Client: Which surface of the target does the binder cover?

Consultant: Mainly a helix near the N-terminus, the turn after it, and a neighbouring patch from later in the chain. The target is 5-formyltetrahydrofolate cyclo-ligase from Pseudobutyrivibrio.

Client: Here is its sequence: MERYQSSKELRLTYKQLRDEAPIDLRNCKSKAIVSNVLALLESDFKGANIFLCYYPFGSEINLLPLYEKLLAEGRLLYFPVSDAKNHRLYFYKISDLKKDFHVGAYNIMEPNDTLKVFEYDINQNIICITPGLIFDRAFNRIGYGAGFYDRFLSDKPNIIKLAPCFESQLLASIPSQAHDIKMDIIITENEVLKGDKL

And the starting minibinder, of 80 residues: SAEEELERDVRGFRESMRAFLEAFPSLSKEERKERLKALMIQFYEAVVRAEPEKNKEIEKRLNKVYHEGAQRIVELREAE

Backbone model:
């Protein structure tokens, strides 16, 4: 079986399984994941002040309580807009999770494009809360197929990649390619996995 | 007992998953969706039924059955 075909059916299957899980189950697990992320940030990343985030869509983990807490603590949060023409992500600074967003195509929440654009500085401590559909215990990620995050992160190795993940979406192994970006941390409702950065 | 109820629920979910997988090639796309929804409701109800101190254990065991079933679904879809 070719890796391309395996990845397609894997995405379709796990997307459907996540979508068909009852919302109460997903909400309960989301709360646990948020709690685990906050605990890790307090214990291991007290100095991290800049967060690249994503606005949860559909059956994704409900991260909004995490973002509310981080904003209340005075952290700097940036949210993405994809530029399909140039195959790039641009991140915009958010101060208000309601006022600073608008509803874009397909009911996806997008930051207002008049906000301050994130500019990468290698000397800053940056955490990217990285979206994905499927992760594995070797820290590989399968996203939704467009490669925006892989492209954005590929030349920014100092950014810590933190992946919130339902345990039901965490596999022992998934197909991966040489260009795919590995996560540094995977956090589920039940465990925190930290990668080897040697 | 709480342990006996947990074992019964895990076994029931495993049997439901097995039955779904056996029927999978003969089910329509819409029938597959409805059966998957029913399986996930069964998963959730088993977690809710468990005693609070057993929730982590039953979720771990149900997730094992879930991942094995999902792997088989991928294999069945690739064979089509």
């Amino acid at each position: 079986m070719e890796r391309y075909q395996s990845s397609k059916e894997l995405r379709l299957t796990y997307k459907q399984l996540r979508d068909e899980a009852p919302i109460d189950l997903r909400n309960c697990k989301s709360k646990a994941i948020v709690s685990n992320v906050l605990a890790l940030l307090e214990s291991d990343f007290k100095g991290a002040n800049i967060f690249l985030c994503y606005y949860p869509f559909g059956s994704e983990i409900n991260l909004l309580p995490l973002y509310e807490k981080l904003l209340a603590e005075g952290r700097l949060l940036y949210f993405p807009v994809s530029d399909a023409k140039n195959h790039r992500l641009y991140f915009y600074k958010i101060s208000d999770l309601k006022k600073d967003f608008h509803v874009g195509a397909y009911n996806i929440m997008e930051p207002n494009d008049t906000l301050k654009v994130f500019e990468y500085d290698i000397n800053q401590n940056i955490i990217c809360i990285t979206p994905g559909l499927i992760f594995d215990r070797a820290f590989n990620r399968i996203g939704y197929g467009a490669g925006f995050y892989d492209r954005f992160l590929s030349d920014k190795p100092n950014i810590i990649k933190l992946a919130p993940c339902f345990e039901s979406q965490l596999l022992a192994s998934i197909p991966s390619q040489a260009h795919d970006i590995k996560m540094d941390i995977i956090i589920t409702e039940n465990e925190v996995l930290k990668g080897d950065k040697l | 007992s709480a342990e006996e109820e947990l074992e019964r629920d895990v076994r029931g979910f495993r049997e439901s998953m097995r039955a779904f997988l056996e029927a999978f090639p003969s089910l329509s796309k819409e029938e597959r969706k409805e059966r998957l929804k029913a399986l996930m409701i069964q998963f959730y109800e088993a977690v809710v039924r468990a005693e609070p101190e057993k929730n982590k254990e039953i979720e771990k065991r149900l997730n094992k059955v879930y991942h094995e079933g999902a792997q088989r679904i991928v294999e069945l879809r690739e064979a089509e």

Consultant: The binder meets the target through its second and third helices. All structures and effects on binding here come from computation, not experiment. Each design is compared with the parent sequence, the best so far.

Client: What does M40N do in helix 2?

Consultant: Met40 rests against the target's Glu20 and Ala21. The modelled interface deteriorates sharply. Asparagine keeps both neighbours and adds target Pro22, so the likely problem is a polar amide where a nonpolar side chain fits.

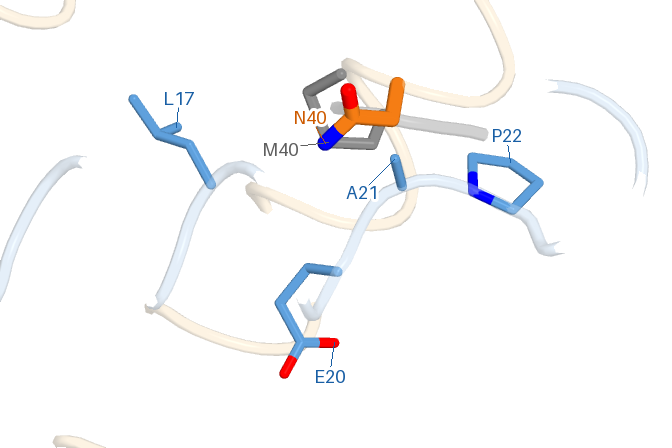
M40N, with the old side chain gray, the new one orange, and target Leu17, Glu20, Ala21 and Pro22 blue. These views use one predicted model apiece and draw its polar contacts as dashes; a bond that most other predictions lack is treated as absent in the text.

Client: And Y44D, a turn along?

Consultant: Tyr44 lies against target Asp24 and Leu25, and the substitution makes the modelled interface deteriorate. Aspartate keeps only Leu25, which binder Phe43 lets go. Lost ring surface and repulsion from Asp24 may both contribute.

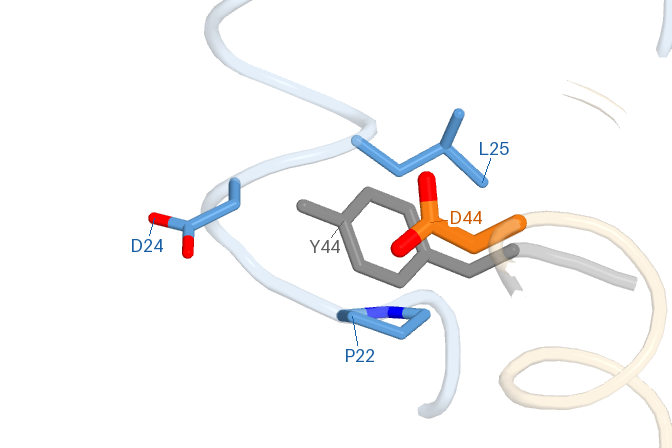
Y44D beside target Pro22, Asp24 and Leu25.

Client: What about H67Y with R77Y, in helix 3?

Consultant: His67 hydrogen-bonds to the target's Tyr14 and Glu167 backbone, and Arg77 to its Thr13 and Gln16. The modelled interface deteriorates. The binder shifts, and the tyrosines lose the bonds to Tyr14 and Gln16, though neither substitution can be blamed alone.

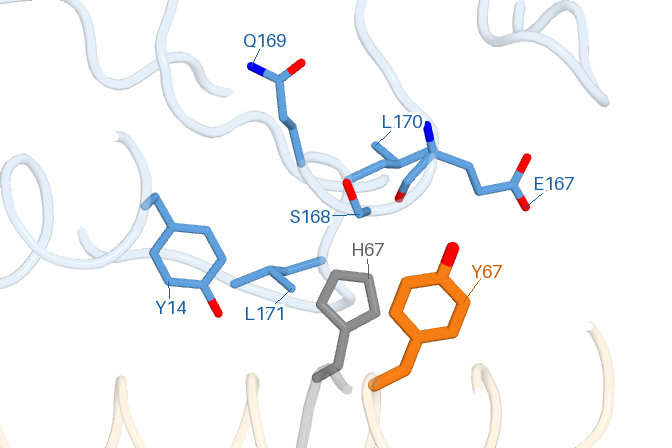
H67Y among target Tyr14, Glu167 and Ser168.

Client: How does E59W fare?

Consultant: Glu59, in helix 3, only grazes target Lys29 and Asn190. The modelled interface is essentially unchanged. Tryptophan reaches target Glu167, Asn190 and Glu191, but contacts elsewhere come and go, perhaps cancelling out.

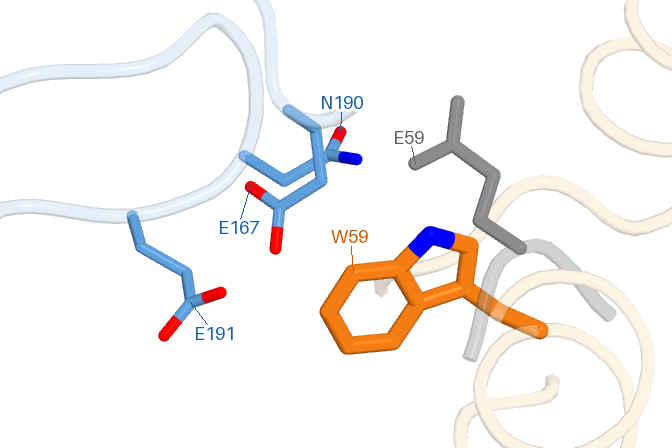
E59W near target Glu167, Asn190 and Glu191, with the old binder laid onto the new pose.

Client: And K33Y?

Consultant: Lys33, in helix 2, leans on target Glu20. Here the modelled interface deteriorates badly. Tyrosine meets target Gln16 instead, and removing a positive charge beside the glutamate may be the cost.

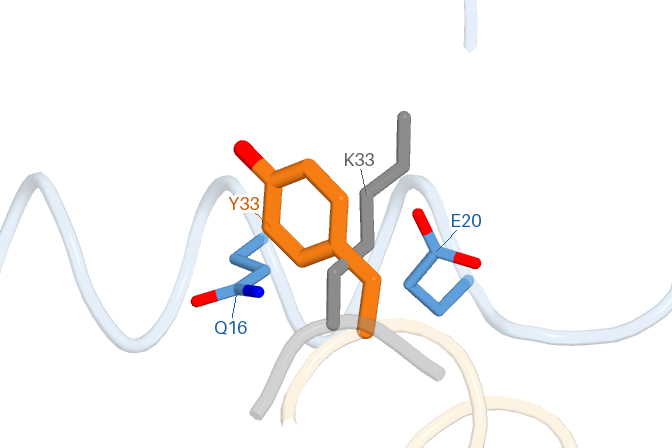
K33Y with target Gln16 and Glu20.

Client: What happens with I73Q?

Consultant: Ile73, in helix 3, sits against target Thr13. The modelled interface deteriorates severely, and the binder cannot be placed reliably. That spot probably needs a nonpolar side chain.

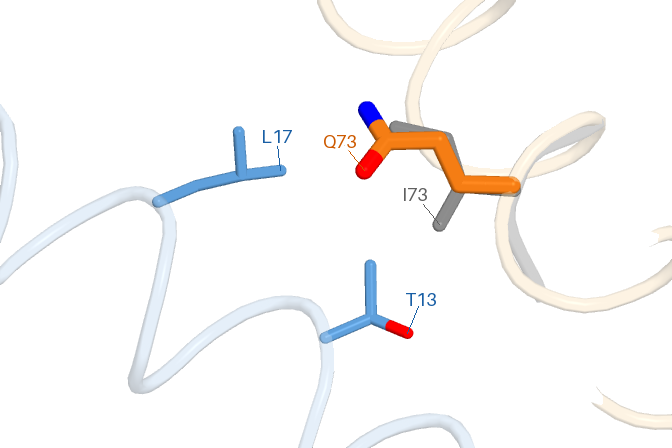
I73Q beside target Thr13 and Leu17.

Client: What of R77K?

Consultant: Arg77 donates hydrogen bonds to target Thr13 and Gln16. With lysine, the modelled interface deteriorates. It keeps Gln16 and forms a salt bridge with target Glu9 but loses Thr13, suggesting that arginine's branched head offers more than charge.

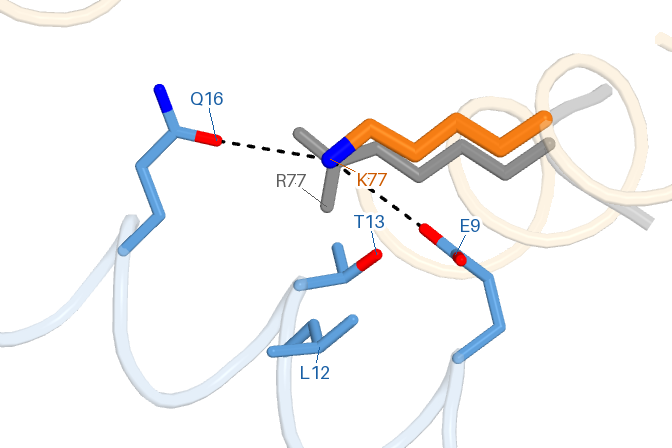
R77K with target Glu9, Thr13 and Gln16.

Client: And H67N?

Consultant: Besides its bonds to target Tyr14 and Glu167, His67 touches Ser168. The modelled interface deteriorates steeply. Asparagine hardly reaches these residues, so it is probably too short to make the same bonds.

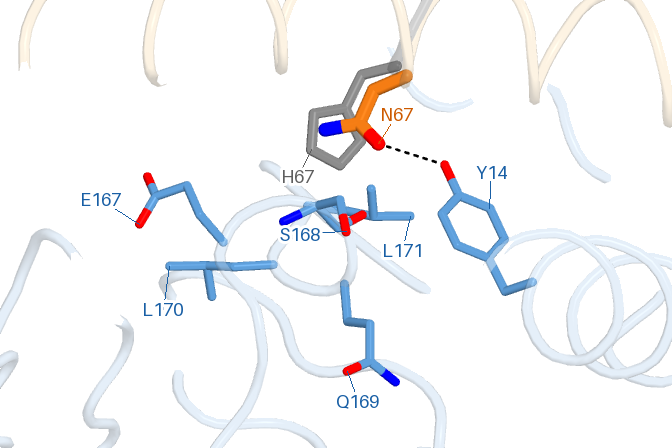
H67N among target Tyr14, Glu167, Ser168 and Leu170.

Client: What about I41F together with V74Y?

Consultant: Ile41 in helix 2 brushes target Pro22, while Val74 in helix 3 nestles among target Glu9, Leu10 and Thr13. The modelled interface deteriorates greatly, leaving no dependable binding arrangement. Crowding is plausible, but either ring could cause it.

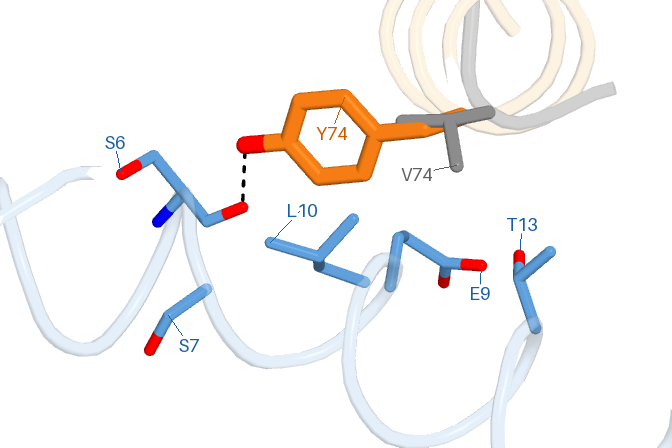
V74Y near target Glu9, Leu10 and Thr13.

Client: And V48L with E59R?

Consultant: Val48, in helix 2, has no lasting target contact, and Glu59 skims target Lys29 and Asn190. The modelled interface improves, so both substitutions enter the parent sequence. Neither new side chain makes a firm contact that explains it. Elsewhere some contacts lapse, while binder Met40 gains target Leu17 and binder Tyr44 hydrogen-bonds to target Ser168, so the benefit may be indirect.

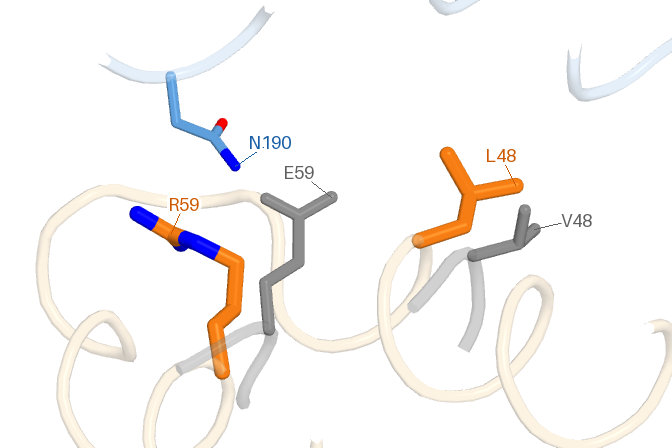
E59R and V48L with target Asn190, the old binder laid onto the new pose.

Client: How do K37Y and Y66V fare together?

Consultant: Lys37 in helix 2 lightly meets target Glu20, and Tyr66 in helix 3 covers target Leu17 and Ser168. The modelled interface deteriorates drastically, with the binder's position uncertain. Losing Tyr66's ring could leave a gap, but the two effects cannot be separated.

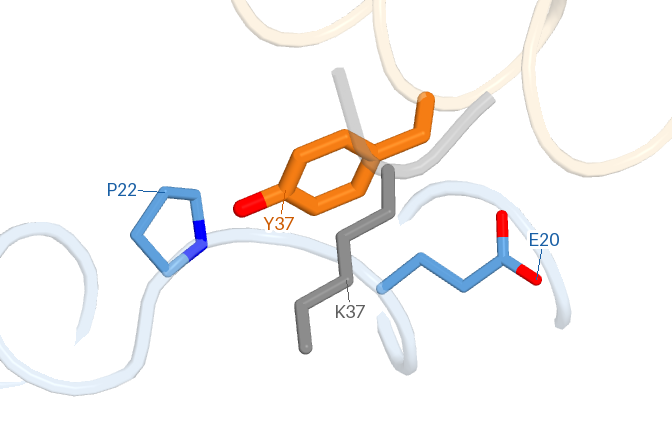
K37Y beside target Glu20 and Pro22.

Client: What does N63L do?

Consultant: In the parent sequence, Asn63 in helix 3 hydrogen-bonds to target Glu167. The modelled interface improves, and Leu63 is carried forward. Leucine lies against Glu167, which now forms a salt bridge with binder Arg59, while binder Pro52 reaches target Asn190. Leucine may free the glutamate for that pairing, and it also favors a helix.

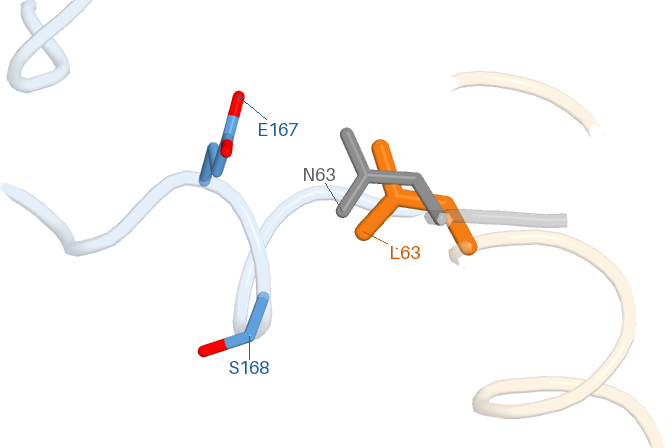
N63L with target Glu167 and Ser168.

Client: And R8A?

Consultant: Arg8, in helix 1, makes no sustained contact with the target. The modelled interface holds steady. Alanine makes none either, which probably explains it, and the parent sequence keeps Arg8.

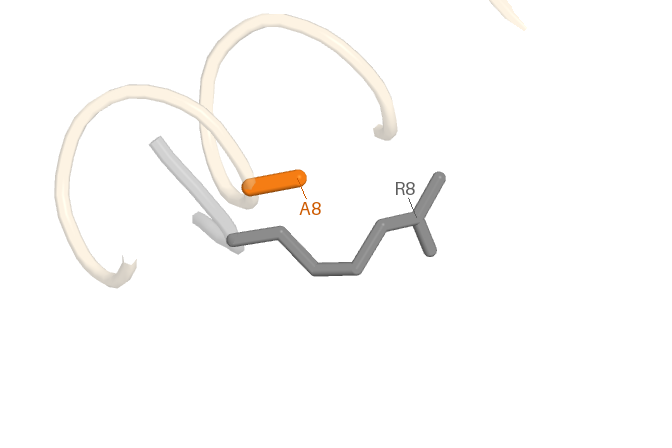
R8A, with no target residue close enough to draw.

Client: What about R59Q?

Consultant: Arg59 has that salt bridge to target Glu167. The modelled interface deteriorates. Glutamine merely brushes target Asn190, and binder Pro52 loses its contact there. The charge pair seems to matter in this parent sequence.

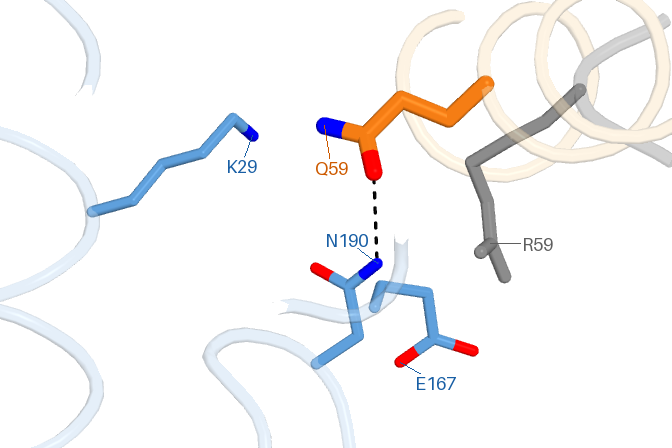
R59Q near target Lys29, Glu167 and Asn190.

Client: And L36Y with L48Y, both in helix 2?

Consultant: Leu36 rests on target Gln16 and Leu17, and Leu48 just reaches target Leu25. The modelled interface deteriorates heavily, and no trustworthy pose emerges. Tyrosine may be too bulky at either site.

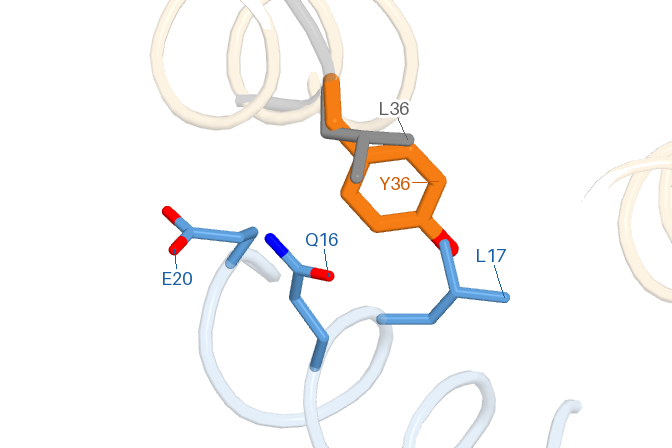
L36Y by target Gln16, Leu17 and Glu20, with the variant laid onto the earlier design's pose.

Client: What of L36N with P52N?

Consultant: Leu36 has those same partners, and Pro52, in a loop, touches target Asn190. The modelled interface deteriorates sharply. Asn36 makes only glancing contact and Asn52 nothing steady, so lost nonpolar packing at one or both is the likely cause.

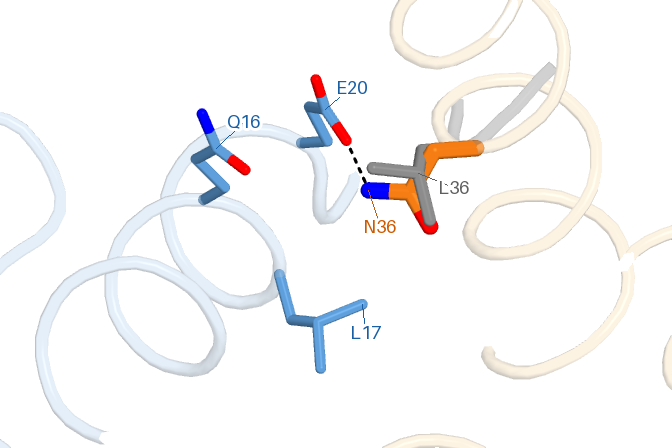
L36N beside target Gln16, Leu17 and Glu20.

Client: How about Q71F?

Consultant: Gln71, in helix 3, scarcely meets target Leu10. The modelled interface improves, and Phe71 is kept. Its ring settles against target Leu10, Tyr14 and Leu171, and covering this hydrophobic patch apparently outweighs a few contacts lost elsewhere.

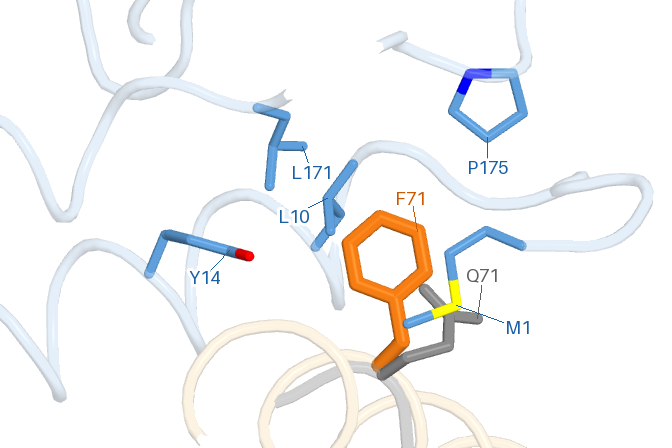
Q71F among target Leu10, Tyr14 and Leu171.

Client: Which design is best overall?

Consultant: The one carrying V48L, E59R, N63L and Q71F. Its modelled interface improves greatly over the start and is predicted with confidence. Its sequence is: SAEEELERDVRGFRESMRAFLEAFPSLSKEERKERLKALMIQFYEAVLRAEPEKNKEIRKRLLKVYHEGAFRIVELREAE

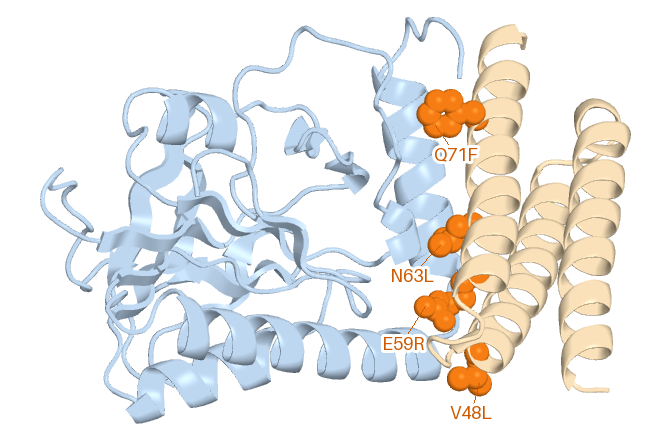
The whole final complex, target pale blue and binder pale orange, with side chains that differ from the start as orange spheres.

Client: So what does this target want from a binder?

Consultant: The predictions favor nonpolar side chains along the target helix from Leu10 to Glu20: binder Met40, Ile73 and an aromatic Phe71. Binder Leu36, Tyr66 and Val74 probably belong with them, though they change only in paired substitutions. Binder Tyr44 supplies a ring by the target's turn, and Leu63 with a positive Arg59 suits target Glu167.

They also favor polar groups of particular reach and shape: binder His67 for target Tyr14, and binder Arg77 for target Thr13 and Gln16. They disfavor amides at binder positions 40 and 73, aspartate at 44, tyrosine at 33, and the look-alike replacements Asn67 and Lys77. Extra bulk looks most useful where a loosely engaged residue faces a hydrophobic patch, and risky where the binder already fits closely.